# Designing a nanobody against an Oscillospiraceae methyltransferase

The target was a methyltransferase from Oscillospiraceae, possibly a single domain of the protein. The site comprised strand residues, a helical face and loop residues near the N-terminus.

Target sequence: MHEESRDKIFVELFFPAGEKIYEARLPLDLRIHEITLLLSKLMEEIVPGSYKARGPAVLCDRKSGSIFSGVKTPRELGWKNGIQLLLL

Starting nanobody: QVQLVESGGGSVQAGGSLRLSCAASGSISDDTIMAWFRQAPGKGREGVAVIHILILRRDAVKGRFTISQDNAKNTLYLQMNSLKPEDTAMYYCAAARGGTVLSVLRNPDLVDYWGQGTQVTVSS

A model of the two together, with the target as the first chain:
Amino acid sequence: MHEESRDKIFVELFFPAGEKIYEARLPLDLRIHEITLLLSKLMEEIVPGSYKARGPAVLCDRKSGSIFSGVKTPRELGWKNGIQLLLL
Amino acid sequence: QVQLVESGGGSVQAGGSLRLSCAASGSISDDTIMAWFRQAPGKGREGVAVIHILILRRDAVKGRFTISQDNAKNTLYLQMNSLKPEDTAMYYCAAARGGTVLSVLRNPDLVDYWGQGTQVTVSS
């Protein structure tokens, strides 16, 4: 797979175990399951013990509570800058 | 190799704003962590804001400073609002090829490339 796009989207990430909202830039063309794993590894560094590197993190739309399809990308899902995400 | 050149520093009254720019020459990979550090006279360099996938800022500048990056032009920015006299310092652009956003923010020894610095002076 070539890295065909460097397009990024700004998101607000709510991470309940860290009790904070984080700012992040995420690739528009990376699949949600890959983004979720990446975010869980990053949050584990911020809040040790919150996830294991291969834990069952779940990425949701914070406003609706809906779980994003893991096989879709942010571009395919139509994410816009400032989307509020919930990482469980 | 990477060269970093800062610009946009200057003198401003308290409450004012400045926008710092850092032009990076050479190839900046997606795994490179970019940061702004500052150094007041007689003090060590301290991390101000770091950007990679996560964006972190030191508590003293949260809500006032915004770090951003234009990957198409290899340019890093620091928007500095509501400036205070204690923000007076030499500001440095920094790039790290290893570490994490948290470790780089806390430890200038993890920085691989430094700019020459640009002076920010905030008067009462």

No binding was measured, and every structure and outcome here is a prediction. Residues are numbered sequentially along each chain, without an antibody numbering scheme. All substitutions were in the binder, and each step was built on the running best and compared with it.

## CDR2 and CDR3

Step 1 made I51E/I53V in CDR2. The starting design could not be placed reliably on the target, so neither isoleucine had known contacts. Once the pair was introduced, the predicted interaction strengthened greatly, and the variant became the running best.

E51 formed a salt bridge with target R25. V53 made a backbone-to-backbone hydrogen bond with R25 and rested against target L38 and L42. Valine favors an extended backbone, so it plausibly suited both pairing with a strand and covering helical leucines, although either substitution could have driven the gain.

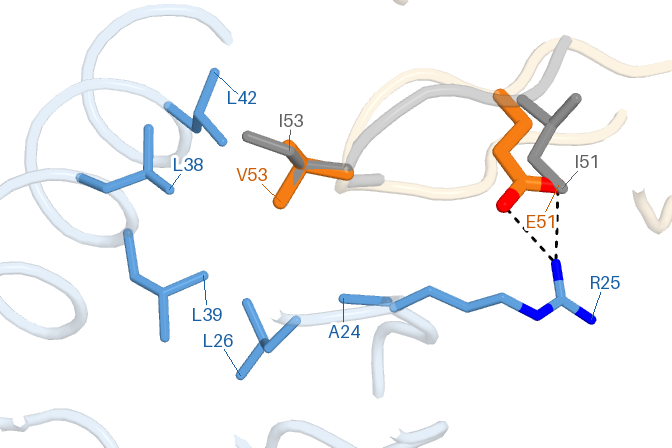
I53V and I51E (old side chains gray, new ones orange) are shown with target residues in blue, including R25, L38 and L42. The close-ups each come from a single predicted structure, whose polar contacts are dashed; only those that persist from model to model count as bonds in the text.

Step 2 made H52G/V101P/L102Y. H52 and V101 had no persistent contacts, and L102 grazed target I46. Introducing the three raised the predicted affinity, and they were carried forward.

Y102 lay against target E45 and I46, while G52 brushed target R25 and P101 brushed L42. The pose shifted: binder D30 reached target R6, binder T100 gained contact with L42 and a hydrogen bond to E45, and binder L54 left I46. Tyrosine's broad ring may have covered the helix better, and glycine may have relieved crowding.

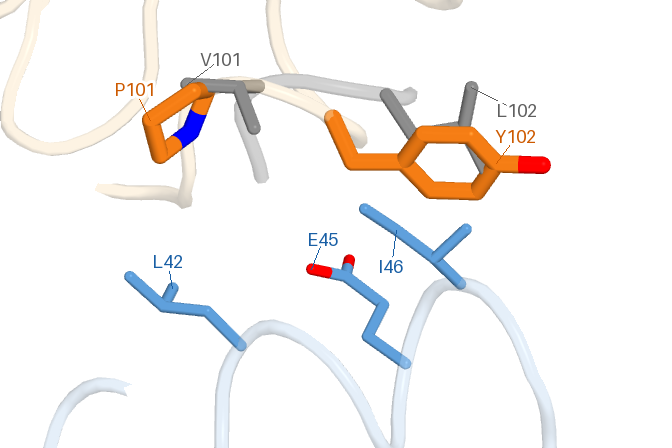
L102Y and V101P are shown with target L42, E45 and I46.

Step 3 made D30R/L54S. D30, in CDR1, touched target R6 and K8, with a backbone hydrogen bond to K8, while L54 sat against target L42 and M43. Predicted binding afterwards was much weaker, and the variant was discarded.

No reliable pose remained. Arginine would bring positive charge toward two basic residues, and serine would leave a hydrophobic patch uncovered. Either could explain the loss.

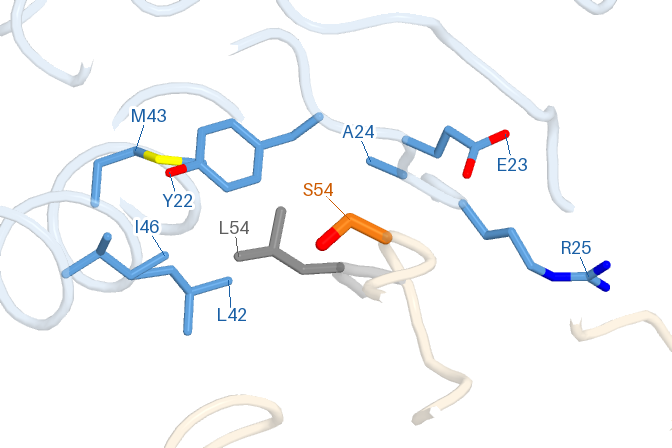
L54S, laid onto the earlier design's pose, is shown with target residues including L42, M43 and I46.

Step 4 concerned I55Y/S103R. I55 contacted target F10, E23 and R25 and shared a backbone hydrogen bond with E23, whereas S103 only skimmed target E45. The pair hurt predicted binding badly and was dropped.

The binder's placement became uncertain. Tyrosine may have fitted less well than isoleucine where the two backbones paired, and any attraction between R103 and target E45 was evidently insufficient.

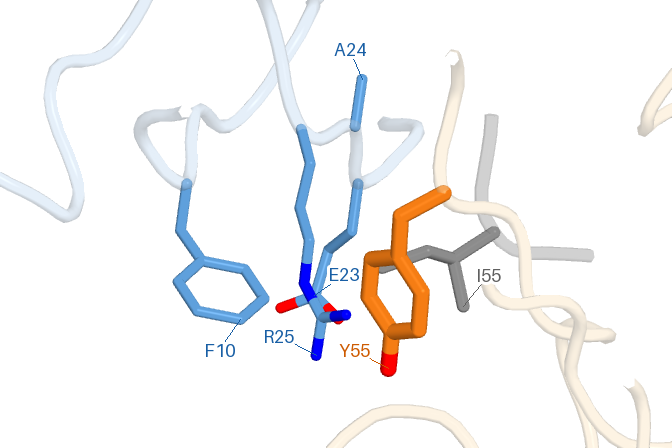
I55Y is shown with target F10, E23, A24 and R25.

Step 5 made V53G/T100S/Y102K. V53 covered target L38 and L42, T100 touched L42 and E45, and Y102 lay on E45 and I46. Binding was predicted to be compromised, so the running best stood.

G53 and S100 kept their hydrogen bonds to target R25 and E45 but lost their packing. K102 still touched E45 and I46 and hydrogen-bonded to the E45 backbone. In the shifted pose, binder I55 gained target A24 and P101 settled against L42, while binder L56 left target Y22. The result suggested that hydrogen bonds could not replace nonpolar contact with the helix.

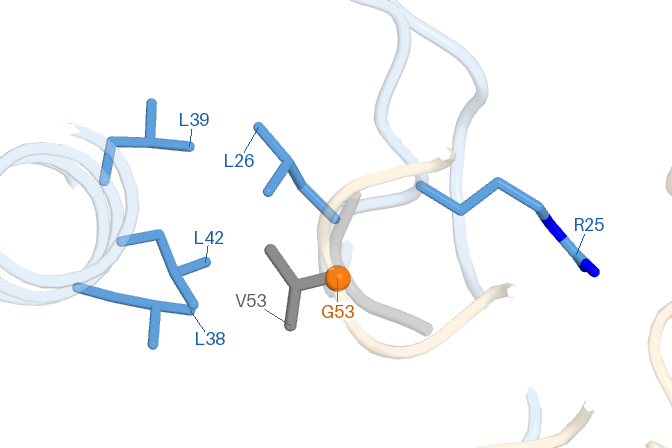
V53G is shown with target residues including R25, L38 and L42.

## CDR1 and the center of the interface

Step 6 made G26A/G52E. The two glycines lightly touched target H2 and R25, respectively. The computed verdict was severe impairment, and neither substitution was kept.

No dependable pose emerged, a result that such faint contacts did not explain. Glycine permits tight spacing and backbone angles unfavorable to other residues, and one of these positions may have needed that freedom.

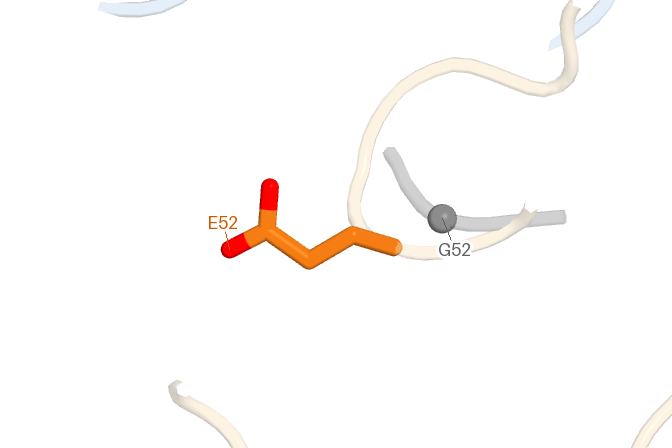
G52E is shown, with no target residue close enough to be drawn.

Step 7 made S29N/L54M/T100I. S29 had no lasting contact, L54 met target L42 and M43, and T100 lay against L42 and hydrogen-bonded to E45. Once these changes were introduced, the modelled interaction weakened sharply, and they were rejected.

The complex could no longer be modelled with confidence. Isoleucine lacks threonine's hydroxyl for hydrogen bonding, and methionine, though hydrophobic, is more flexible than leucine and differently shaped. Either difference may have mattered.

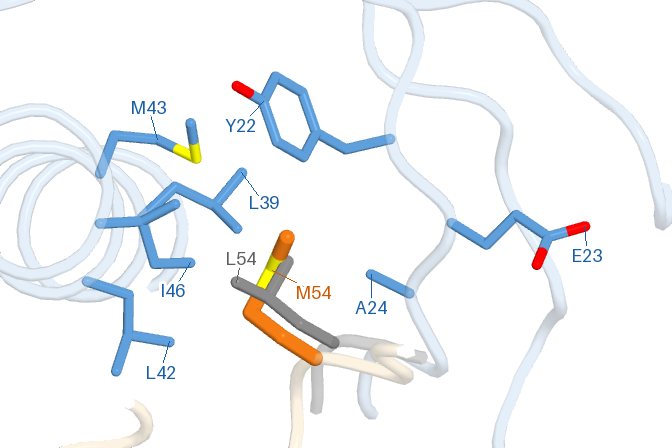
L54M is shown with target residues including L39, L42 and M43.

Step 8 made S27L/L54W. S27 grazed target H2, and L54 occupied its patch on target L42 and M43. Introducing the pair greatly lowered the predicted affinity, leaving the running best unchanged.

No convincing placement was found. Tryptophan may have been too bulky for the space between the target's helix and strand, although S27L could also have contributed.

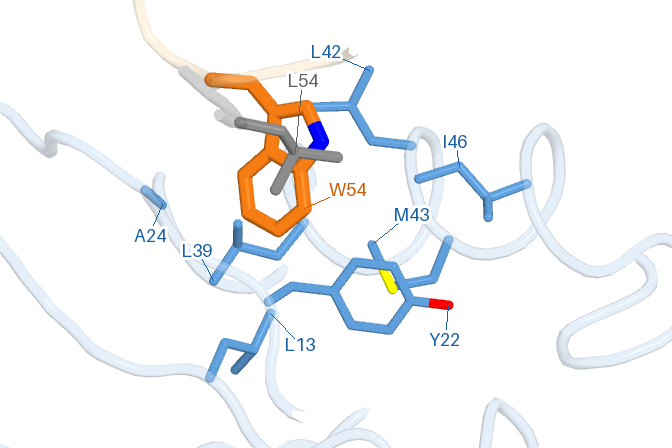
L54W is shown with target residues including Y22, L42 and M43.

Step 9 made G26V/D30G/G52L. The glycines had their light contacts with target H2 and R25, and D30 lay against target R6 and K8. Predicted binding afterwards was far weaker, and the variant was set aside.

The binder adopted a shifted pose in which none of the new residues held a contact. Binder I55 gained target A24, but T100 lost target L42. Losing the contacts of D30 was one plausible cost, and replacing the same two glycines as in step 6 was another.

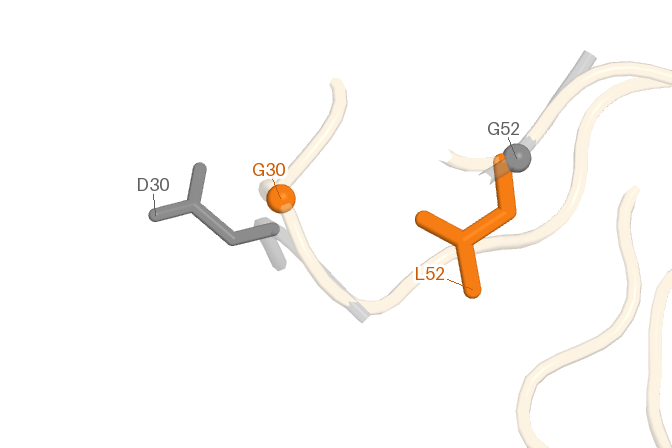
D30G and G52L are shown with the old binder laid onto the new pose and no target residue near enough to be drawn.

Step 10 concerned G26E/I55F/Y102F. G26 bordered target H2, I55 lay across target F10, E23 and R25, and Y102 covered target E45 and I46. The combination was very harmful to predicted binding and was not retained.

The pose became unreliable. Y102F removed only a hydroxyl, whereas the other substitutions replaced a glycine and again put a ring at position 55. Those two seemed the likelier causes, but neither was isolated.

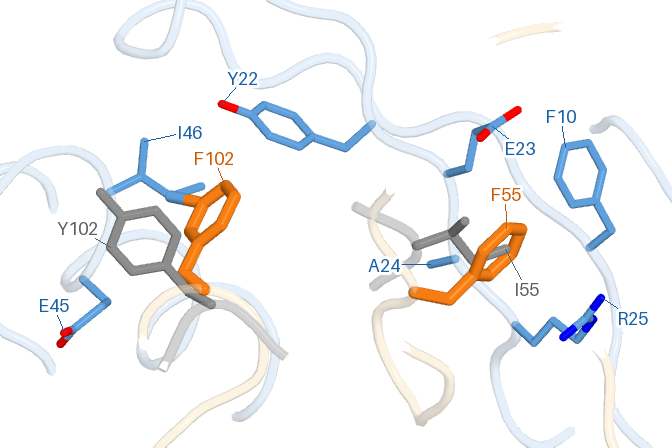
I55F and Y102F are shown with target residues including F10, E23, E45 and I46.

## The strand contacts and their flanks

Step 11 made S29N/R57L/D59Y. Of the old residues, only R57 had a steady contact, a salt bridge with target E23. Binding was predicted to be heavily compromised, and the running best remained.

The binder had no well-defined position. Leucine could not preserve the salt bridge, but the cause might equally have been D59Y or S29N, the latter shared with step 7.

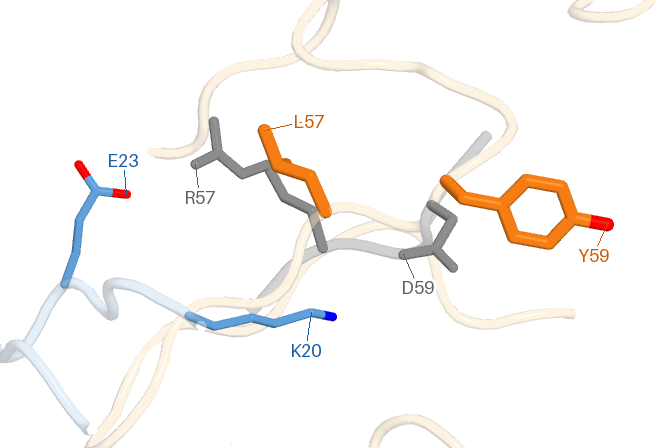
R57L and D59Y, laid onto the earlier design's pose, are shown with target K20 and E23.

Step 12 made I28G/L54Y. I28 shared a backbone hydrogen bond with target H2, and L54 contacted target L42 and M43. The computed verdict was a large impairment, so the pair was discarded.

No trustworthy pose resulted. Glycine may have loosened CDR1, and tyrosine, like the earlier replacements at position 54, may have matched the hydrophobic patch less closely than leucine.

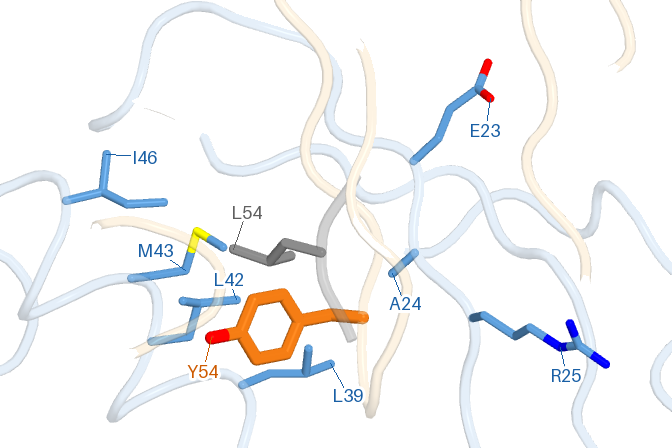
L54Y is shown with target residues including A24, L42 and M43.

Step 13 made D30S/E51Q. D30 touched target R6 and K8, and E51 formed the salt bridge with target R25. Once both acids were replaced, the predicted interaction strengthened, giving a new running best.

S30 lightly touched target D7, K8 and R25, and Q51 still rested against R25. Binder D31 gained a salt bridge with target K8, although binder I55 lost contact with R25 and framework D70 approached the like-charged target E3. The salt bridge from position 51 was thus dispensable here, perhaps because the new one from D31 compensated.

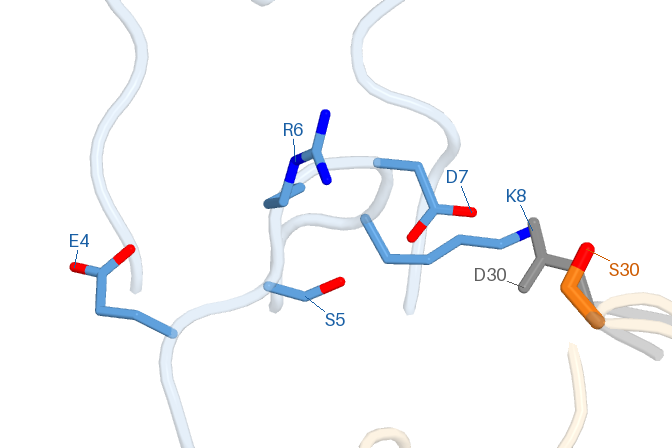
D30S is shown with target residues including R6, D7 and K8.

Step 14 made G52N/I55V/R57N. G52 brushed target R25, I55 contacted target F10 and paired with the E23 backbone, and R57 now only grazed E23. Introducing the three lowered the predicted affinity steeply, and none was kept.

The binder could not be positioned reliably. Position 52 had again gained a side chain, and valine, one carbon smaller than isoleucine, may have reached target F10 less well.

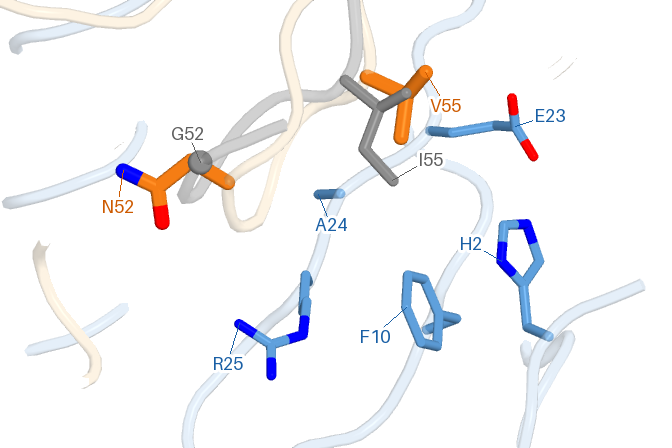
I55V and G52N, laid onto the earlier design's pose, are shown with target residues including F10, E23 and R25.

Step 15 made V53T/L56Y/T100S. V53 paired with the target R25 backbone and covered L38 and L42, L56 rested on target Y22, and T100 met L42 and E45. Predicted binding afterwards was much weaker, and the variant was dropped.

No credible pose survived. V53T exchanged a methyl for a hydroxyl and T100S removed a methyl, so both may have thinned the nonpolar cover over target L42, as in step 5. The larger ring at position 56 may have added to the cost.

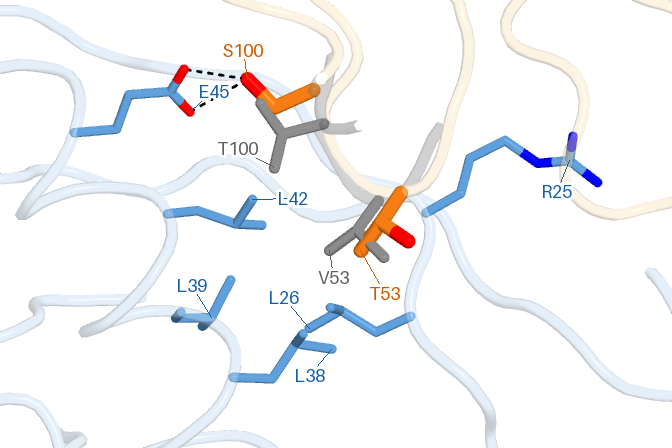
V53T and T100S are shown with target residues including L38, L42 and E45.

Step 16 concerned R57Y/R97V/D109G. R57 had marginal contact with target E23, and the two CDR3 residues had no steady contacts. The combination helped predicted binding and became the running best.

None of the new residues touched the target consistently, so their contacts did not explain the gain. An indirect effect on loop shape was possible. By this stage, arginine at position 57 was evidently not required.

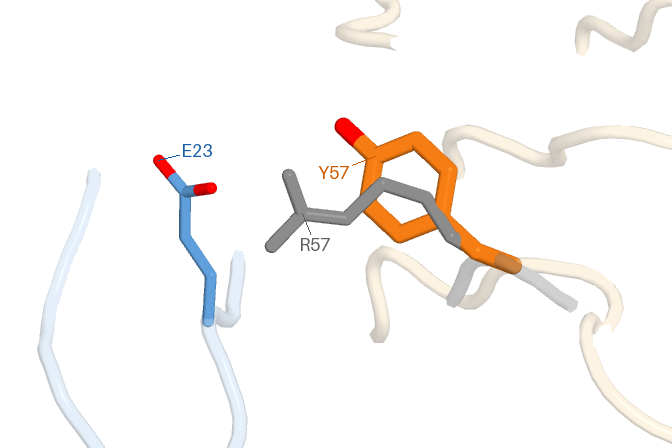
R57Y is shown with target E23.

## The resulting complex

The design from step 16 was the best overall, with a confidently modelled interface and far better predicted binding than the start. It carried D30S/I51Q/H52G/I53V/R57Y/R97V/V101P/L102Y/D109G.

Final nanobody: QVQLVESGGGSVQAGGSLRLSCAASGSISSDTIMAWFRQAPGKGREGVAVQGVLILYRDAVKGRFTISQDNAKNTLYLQMNSLKPEDTAMYYCAAAVGGTPYSVLRNPGLVDYWGQGTQVTVSS

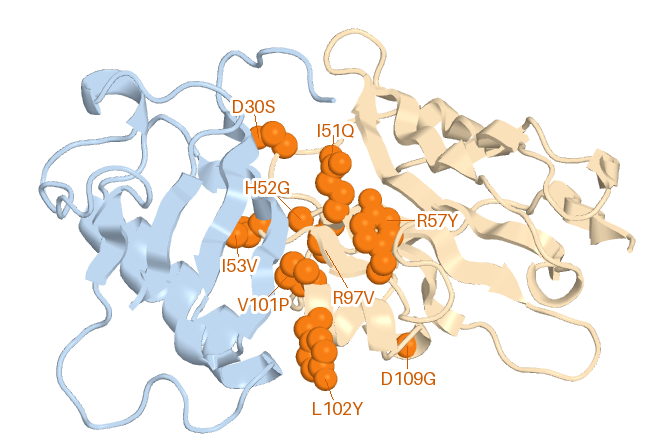
The whole final complex is shown with the target pale blue, the binder pale orange and side chains that differ from the start as orange spheres.

## What the target wants from a binder

The predictions favored a CDR2 that paired with the target strand, through backbone hydrogen bonds from V53 to target R25 and from I55 to target E23. Its side chains were branched and aliphatic: V53 against target L38 and L42, L54 against L42 and M43, I55 against F10, E23 and A24, and L56 against Y22.

On the helix, they favored threonine at binder position 100, offering nonpolar contact to target L42 and a hydrogen bond to E45, and tyrosine at 102, covering E45 and I46. Polar residues suited the periphery: binder S30 hydrogen-bonded to target D7 and R25, D31 formed a salt bridge with K8, and Q51 lay against R25. Like charges remained close between binder K62 and target K20 and between binder D70 and target E3, and relieving them was not tested.

The predictions disfavored variants that replaced binder G26, G52, L54 or I55, particularly with rings at 54 or 55, and those that reduced the nonpolar cover over target L42. Because every step combined substitutions, these preferences were inferences from recurring patterns, and none was established for a single residue.